The target was the death domain of human interleukin-1 receptor-associated kinase-like 2. The site was a mostly helical surface where hydrophobic side chains sit among charged and polar ones.

Target sequence: LDDLCRNMDALSEWDWMEFASYVITDLTQLRKIKSMERVQGVSITRELLWWWGMRQATVQQLVDLLCRLELYRAAQIILNWK

The starting design, an 81-residue minibinder: MSARELRRELMRLAGTPGFRRSLRAAKGATTLDEAEAVADPALRRVIREAKLSSSPMQRLALMYIDLAIDQYDERERRAAN

Predicted structure:
């Protein structure tokens, strides 16, 4: 998970936001999570995925979305999990 | 409308002095209708096209307005240093 978060936190703000727009339907929550990037030690990808996991998202849904957005390195990191 | 097209159009508006006021007014909007109400004609055109798109793209349009004006302001801040 740490490798995934590091990879996705390094995305451009534009690419990260495109991914996040499919994950969160609540704009206020999306803005809140994005604003946390200014906090030392916080991974906005970890916060986003934690929120999505609470809504019962599956690992397969994550891989499918990453592939749809052509974020293949991130998808490969997940597929290497054992 | 693609995310790339949306980014391109909004950054073009942010780089044009006459339209930055419109982007600042629309920043933080919670709906596309809210953003459209304060937008000038150029930004309003982009918003109307986004309203014809999927729900994720509509959310992205609102967030990209924020990003476009914030990135312009950051670029100007760096140039001033």
């Amino acid at each position: 998970l740490d490798d995934l978060c590091r990879n996705m936190d390094a995305l451009s703000e534009w690419d990260w936001m495109e991914f996040a727009s499919y994950v969160i339907t609540d704009l206020t929550q999306l803005r809140k999570i994005k604003s946390m990037e200014r906090v030392q030690g916080v991974s906005i990808t970890r916060e986003l995925l934690w929120w999505w996991g609470m809504r019962q998202a599956t690992v397969q849904q994550l891989v499918d979305l990453l592939c749809r957005l052509e974020l293949y390195r991130a998808a490969q990191i997940i597929l290497n999990w054992k | 409308m693609s995310a790339r097209e949306l980014r391109r159009e909004l950054m073009r508006l942010a780089g044009t002095p006459g339209f930055r006021r419109s982007l600042r007014a629309a920043k933080g909007a919670t709906t596309l209708d809210e953003a459209e109400a304060v937008a000038d004609p150029a930004l309003r055109r982009v918003i109307r096209e986004a309203k014809l798109s999927s729900s994720p793209m509509q959310r992205l349009a609102l967030m990209y307005i924020d990003l476009a004006i914030d990135q312009y302001d950051e670029r100007e801040r760096r140039a001033a240093n």

All structures and binding outcomes here were computed rather than measured.

At the start, binder helix 5 lay across the site, from target Y22 and T25, over M17, L27 and R31, to E13 and W14. Binder helix 1 touched target W14 and E18, and a binder loop met target R31. Each variant was made from the running best and compared with it.

## Variant 1: R59→I

With R59→I in place, the binder was predicted to bind the target worse. In helix 5, the arginine had hydrogen-bonded to the backbone of target S21 and I24 and rested against I24 and T25. Isoleucine touched target S21 and T25, but its side chain cannot donate hydrogen bonds, which probably explained the loss. The starting design stayed.

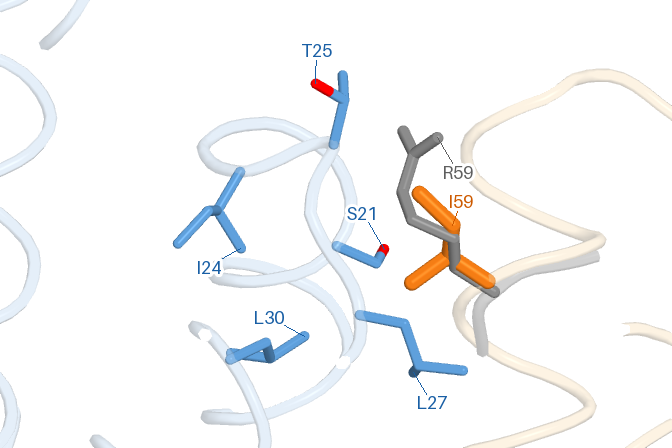
R59→I near target S21, I24 and T25, with the old side chain gray, the new one orange and target residues blue. Throughout, dashed lines are the polar contacts of just the one model drawn; the text counts only contacts that most of the models share.

## Variant 2: P56→R

P56→R made the binder bind better in the prediction. The proline, early in helix 5, had only leaned on target Y22. Arginine lay against both target S21 and Y22 and hydrogen-bonded to them, suggesting that a long donor suited this hydroxyl-bearing edge of the site. The mutation was carried forward.

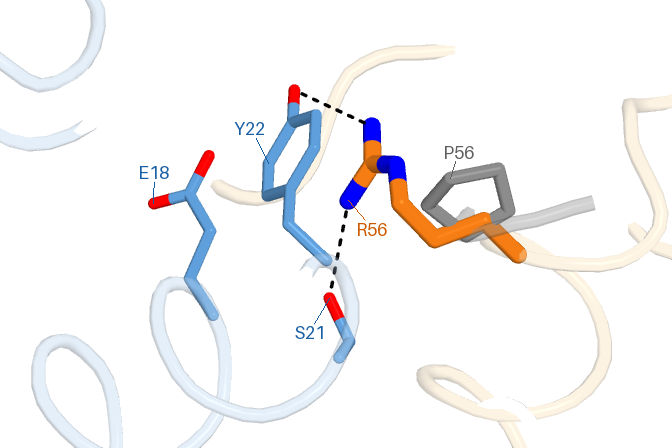
P56→R beside target E18, S21 and Y22.

## Variant 3: M11→E/L67→I

The pair M11→E/L67→I was computed to outperform the running best. In helix 1, glutamate touched target W14 as methionine had. In helix 5, isoleucine kept leucine's contacts with target E13 and W14 and also reached M17, while binder A68 settled against W14. The branched side chain may have fitted more snugly, but neither mutation was tried alone. Both were kept.

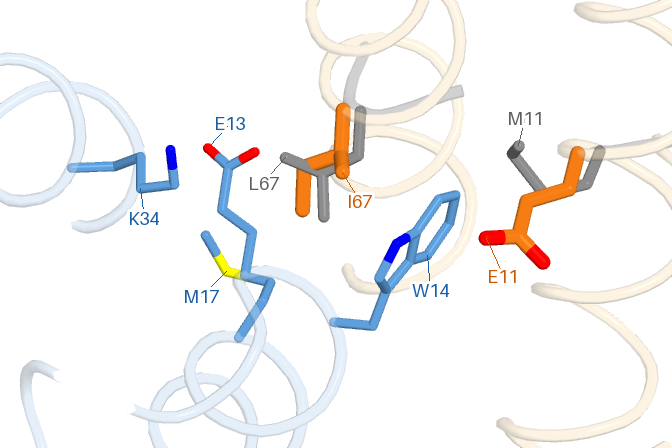
M11→E/L67→I with target E13, W14, M17 and K34.

## Variant 4: T30→R/Q71→E

Variant T30→R/Q71→E was predicted to roughly preserve affinity. Binder loop position 30 only grazed target L27 and R31 with either side chain. In helix 5, E71 kept glutamine's packing and hydrogen bond with target W14, but traded the bond to target E13 for a nearby like charge. Neither mutation was adopted here.

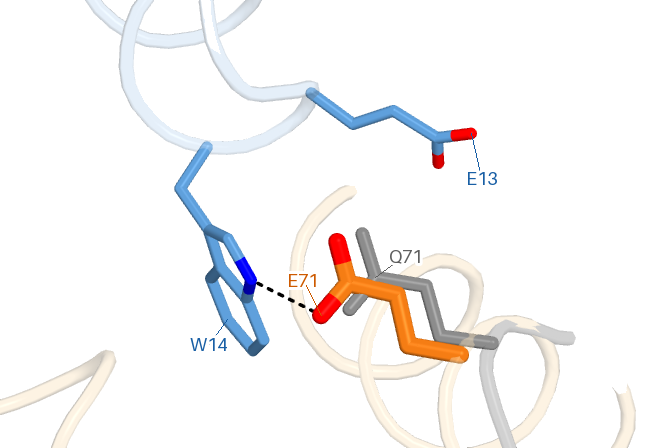
Q71→E next to target E13 and W14.

## Variant 5: Q71→E

Tested alone, Q71→E would be expected to come out about level with the running best. The glutamate again held target W14 while sitting near the negative charge of target E13. Keeping the tryptophan contacts was apparently enough, and the matching outcomes suggested that T30→R had hidden no sizeable penalty. The binder kept Q71.

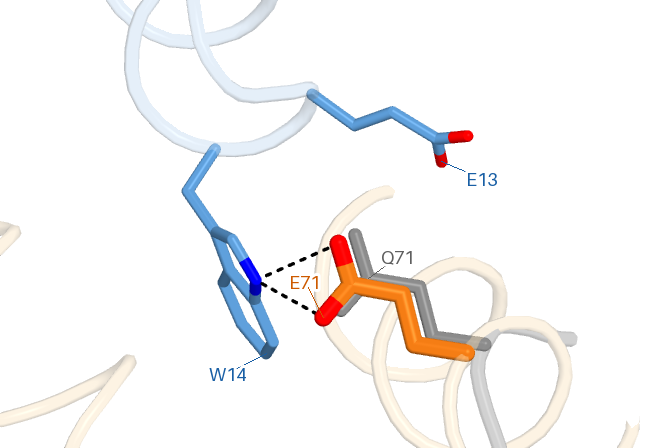
Q71→E with target E13 and W14.

## Variant 6: I67→Y

With I67→Y in place, predicted binding was far worse. Tyrosine touched target E13, W14 and M17, just as isoleucine had, but its neighbours suffered: binder A68 left target W14, and binder Q71 lost its hydrogen bonds to target E13 and W14. The ring was probably too bulky here, and new contacts elsewhere did not compensate.

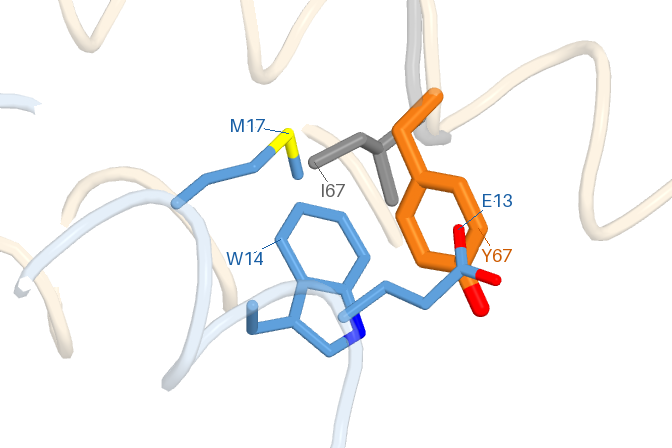
I67→Y among target E13, W14 and M17.

## Variant 7: E11→Q/I67→R

E11→Q/I67→R made the modelled binding worse. Binder position 11 still touched target W14, and R67 added a salt bridge with target E13 to isoleucine's contacts. However, binder Q71 lost its bond to that glutamate, binder A68 came off target W14, and binder G28 released target R31. Accommodating the arginine may have cost more than the salt bridge returned, though its effect was not isolated.

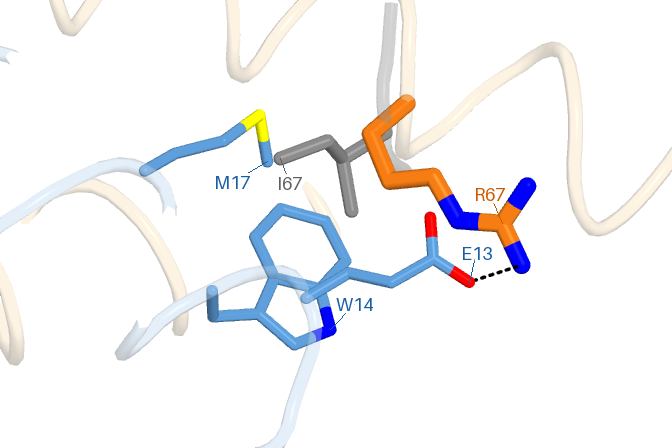
I67→R beside target E13, W14 and M17.

## Variant 8: Q71→D/D73→E

The combination Q71→D/D73→E was predicted to underperform the running best. Binder position 73, also in helix 5, had no lasting target contact either way. D71 kept the hydrogen bond to target W14 but no longer packed against it, and faced target E13 with a like charge instead of a hydrogen bond. Since glutamate had been tolerated, aspartate's shorter reach seemed a likelier cause than its charge.

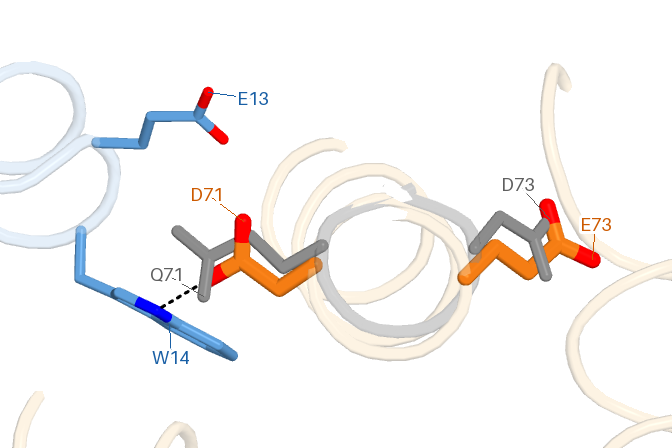
Q71→D/D73→E with target E13 and W14.

## Variant 9: G28→W/I67→L

Variant G28→W/I67→L was computed to lower affinity. The loop glycine had made a backbone hydrogen bond to target R31. Tryptophan merely brushed that residue, and the backbone of binder K27 bonded to it instead. Leucine still met target E13, W14 and M17, but binder A68 lost its contact with W14. Either mutation could have been responsible.

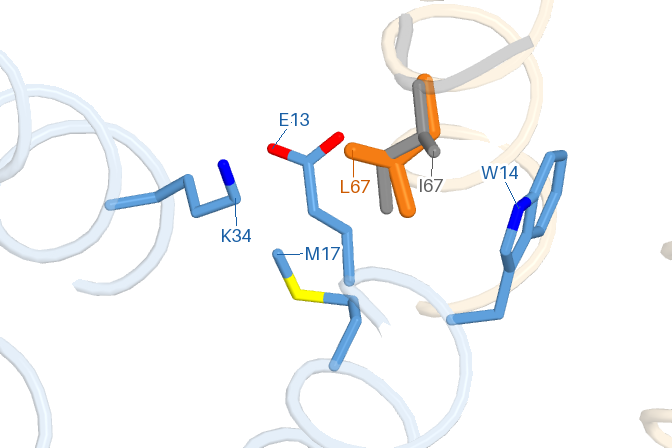
I67→L near target E13, W14, M17 and K34.

## Variant 10: I67→V/Q71→R

In a test, I67→V/Q71→R would be expected to fall behind the running best. The smaller valine kept target E13 and W14 but no longer reached M17. R71 lay against target E13 and W14, exchanging glutamine's hydrogen bonds for a salt bridge with E13. Pairing with that charge apparently did not make up for the lost contacts.

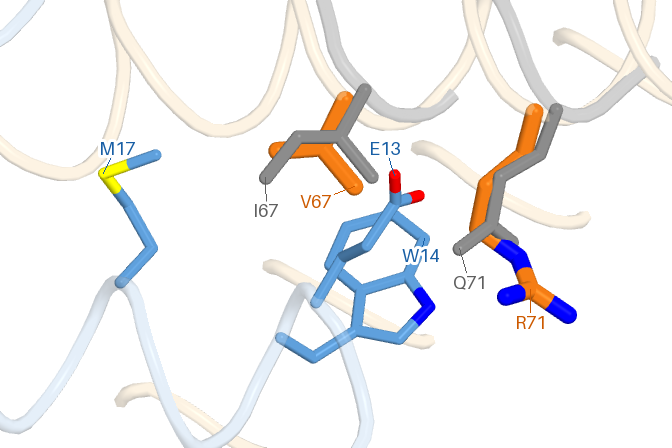
I67→V/Q71→R with target E13, W14 and M17.

## Variant 11: Y64→V/Q71→Y

With Y64→V/Q71→Y, the binder was predicted to bind far worse. In the middle of helix 5, Y64 had covered target W14 and M17 and hydrogen-bonded to the W14 backbone. Valine kept only the W14 packing, while Y71 made no persistent target contact. Binder G28 and A29 also lost their bonds to target R31, so the disruption seemed to spread beyond the mutated helix.

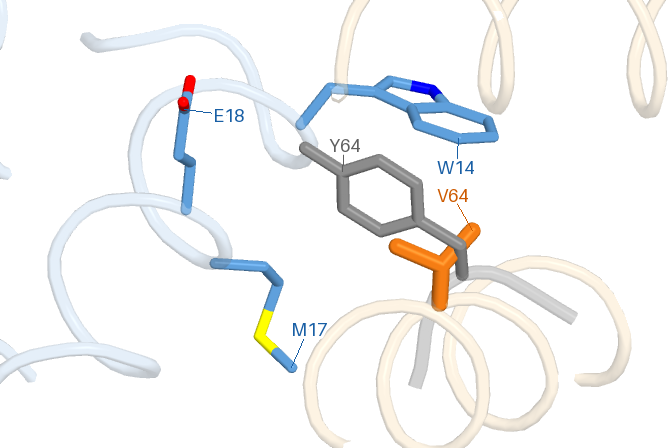
Y64→V beside target W14, M17 and E18.

## Variant 12: T30→R/T31→S

T30→R/T31→S made predicted binding slightly better. In the binder loop, position 30 still only skimmed target L27 and R31, and position 31 had no stable contact before or after. The contacts did not explain this small gain. Both mutations joined the running best.

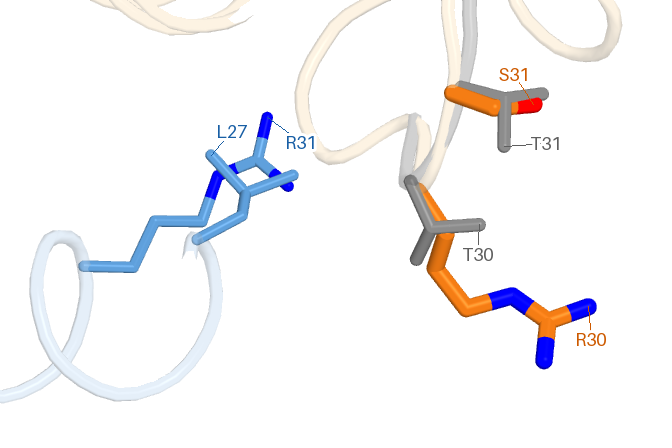
Binder T30→R/T31→S near target L27 and R31.

## Variant 13: R59→I/Y64→L

The pair R59→I/Y64→L was computed to underperform the running best by a wide margin. I59 touched target T25 and L27, and L64 still covered target W14 and M17. Gone were the original side chains' hydrogen bonds to the target backbone at S21, I24 and W14, which suggested that hydrophobic contact could not replace these polar anchors.

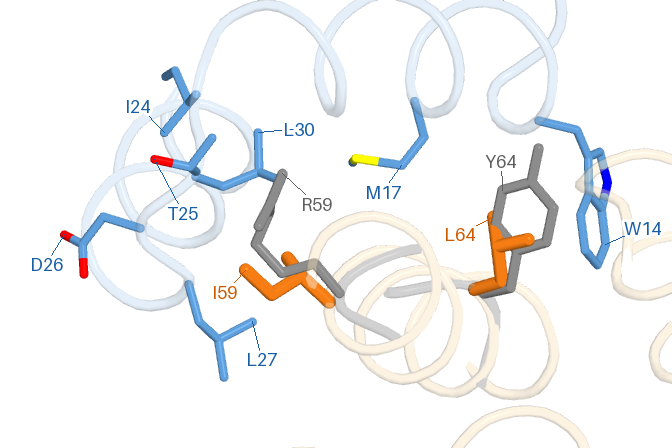
R59→I/Y64→L with target W14, M17, I24, T25 and L27.

## Variant 14: M63→V/I67→E

Variant M63→V/I67→E was predicted to lower affinity sharply. From helix 5, the long, flexible M63 had spanned target M17, L27, L30, R31 and K34, whereas valine reached only M17 and L30. E67 gained a salt bridge with target K34, but left M17 and brought a like charge close to E13. Thinner hydrophobic packing and repulsion may both have contributed.

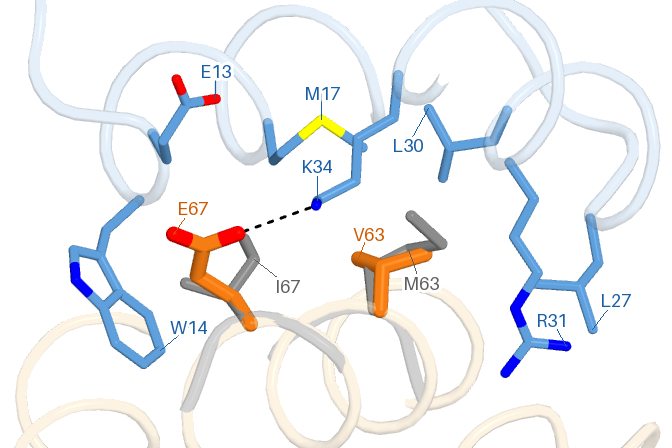
M63→V/I67→E among target E13, M17, L27, L30, R31 and K34.

## Variant 15: E11→I/Y64→V

If tested, E11→I/Y64→V would be expected to finish far behind the running best. Isoleucine touched target W14 as glutamate had. Valine again gave up target M17 and the bond to the W14 backbone, and binder Q71 also lost its bond to W14. The contacts pointed toward binder position 64, although valine was never tried there alone.

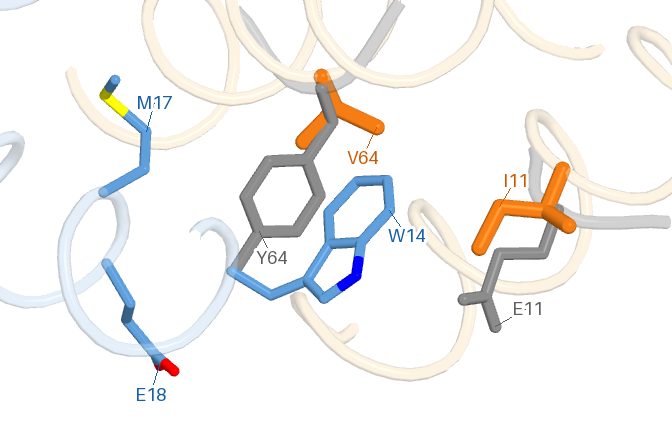
E11→I/Y64→V near target W14, M17 and E18.

## Variant 16: R7→K/E9→L

With R7→K/E9→L in helix 1, predicted binding was about the same. Lysine rested on target W14 as arginine had, plausibly because both offer a long aliphatic stem. Binder position 9 made no sustained target contact with either residue. Neither mutation was kept.

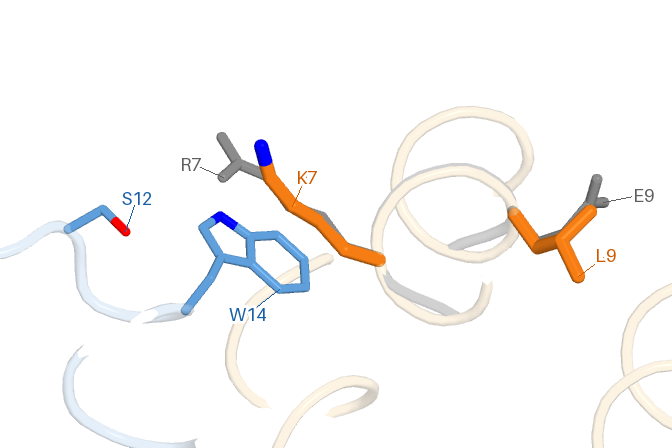
R7→K/E9→L with target S12 and W14.

## Variant 17: Y64→F/I67→S

Y64→F/I67→S made the computed binding far worse. Phenylalanine stayed on target W14 and M17 but lacked the hydroxyl for the backbone hydrogen bond. Serine bonded to target E13 and still touched M17, but left W14, as did binder Q71. The combined loosening around the tryptophan probably accounted for the drop.

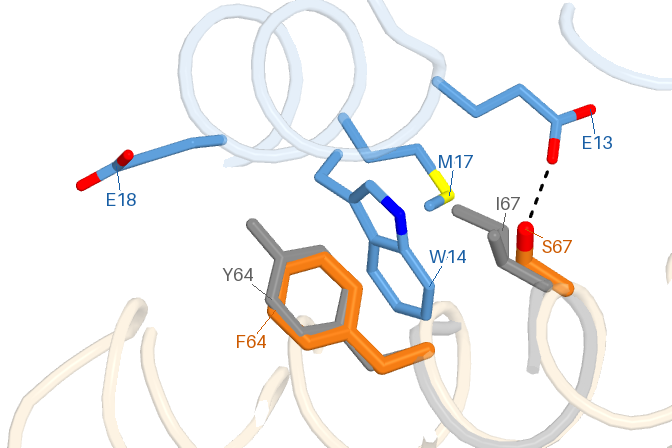
Y64→F/I67→S beside target E13, W14, M17 and E18.

## Variant 18: R7→K/Y64→F

The set R7→K/Y64→F was predicted to underperform the running best. K7 still touched target W14, and F64 still covered target W14 and M17, so the only contact lost was the hydrogen bond to the W14 backbone. Because R7→K had been tolerated in variant 16, this suggested that the tyrosine hydroxyl itself mattered.

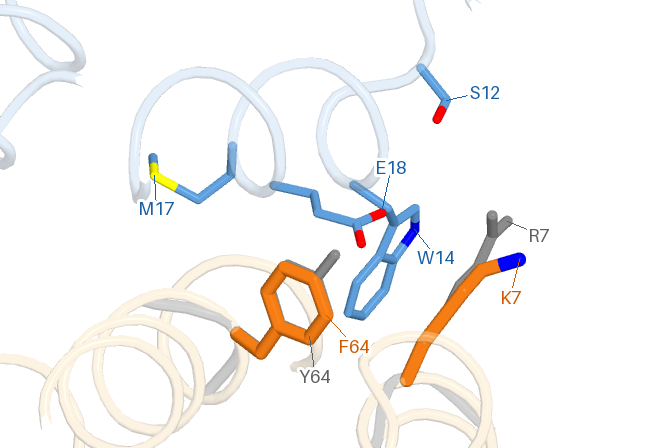
R7→K/Y64→F with target S12, W14, M17 and E18.

## Variant 19: Q71→M

Put to a test, Q71→M would be expected to trail the running best. Methionine kept the packing against target W14 but lost glutamine's hydrogen bonds to E13 and W14, and binder R59 lost its bond to the target I24 backbone. Together with the glutamate and aspartate variants, this implied that position 71 needed both to pack against the tryptophan and to hydrogen-bond with it.

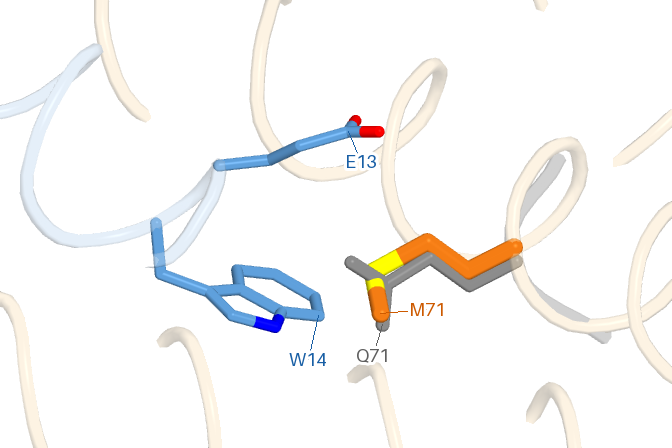
Q71→M next to target E13 and W14.

## The final design and what the target wants

The best design overall was variant 12: MSARELRRELERLAGTPGFRRSLRAAKGARSLDEAEAVADPALRRVIREAKLSSSRMQRLALMYIDIAIDQYDERERRAAN

It carried M11→E/T30→R/T31→S/P56→R/L67→I and was predicted to bind far better than the start, with a confidently modelled interface.

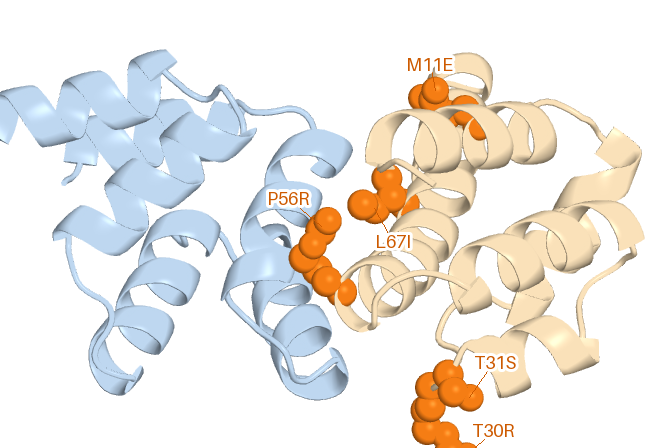
The final complex, with the target pale blue, the binder pale orange and side chains that differ from the start as orange spheres.

The predictions favored an interface carried by binder helix 5, with a hydrophobic middle over target W14, M17 and L27. That meant a long methionine at 63, a medium-sized, branched isoleucine at 67, and tyrosine at 64, whose ring packed while its hydroxyl reached the target backbone. Hydrogen bonds held the ends: binder R56 to target S21 and Y22, binder R59 to the target backbone, and glutamine or glutamate at 71 to target W14. Binder L60 and L62 added packing and D66 paired with target R31, but these were never varied.

Lysine at binder position 7 and the changes tried at 9, 30 and 31 were tolerated. The predictions disfavored replacing the hydrogen-bonding side chains at 59, 64 or 71 with purely hydrophobic ones, or putting a bulky ring at 67. Combinations that shortened 63 or 71, made 67 small or charged, or replaced G28 also fell behind. Overall, they favored preserving the packing and hydrogen bonds around target W14 and M17 over trading them for new salt bridges.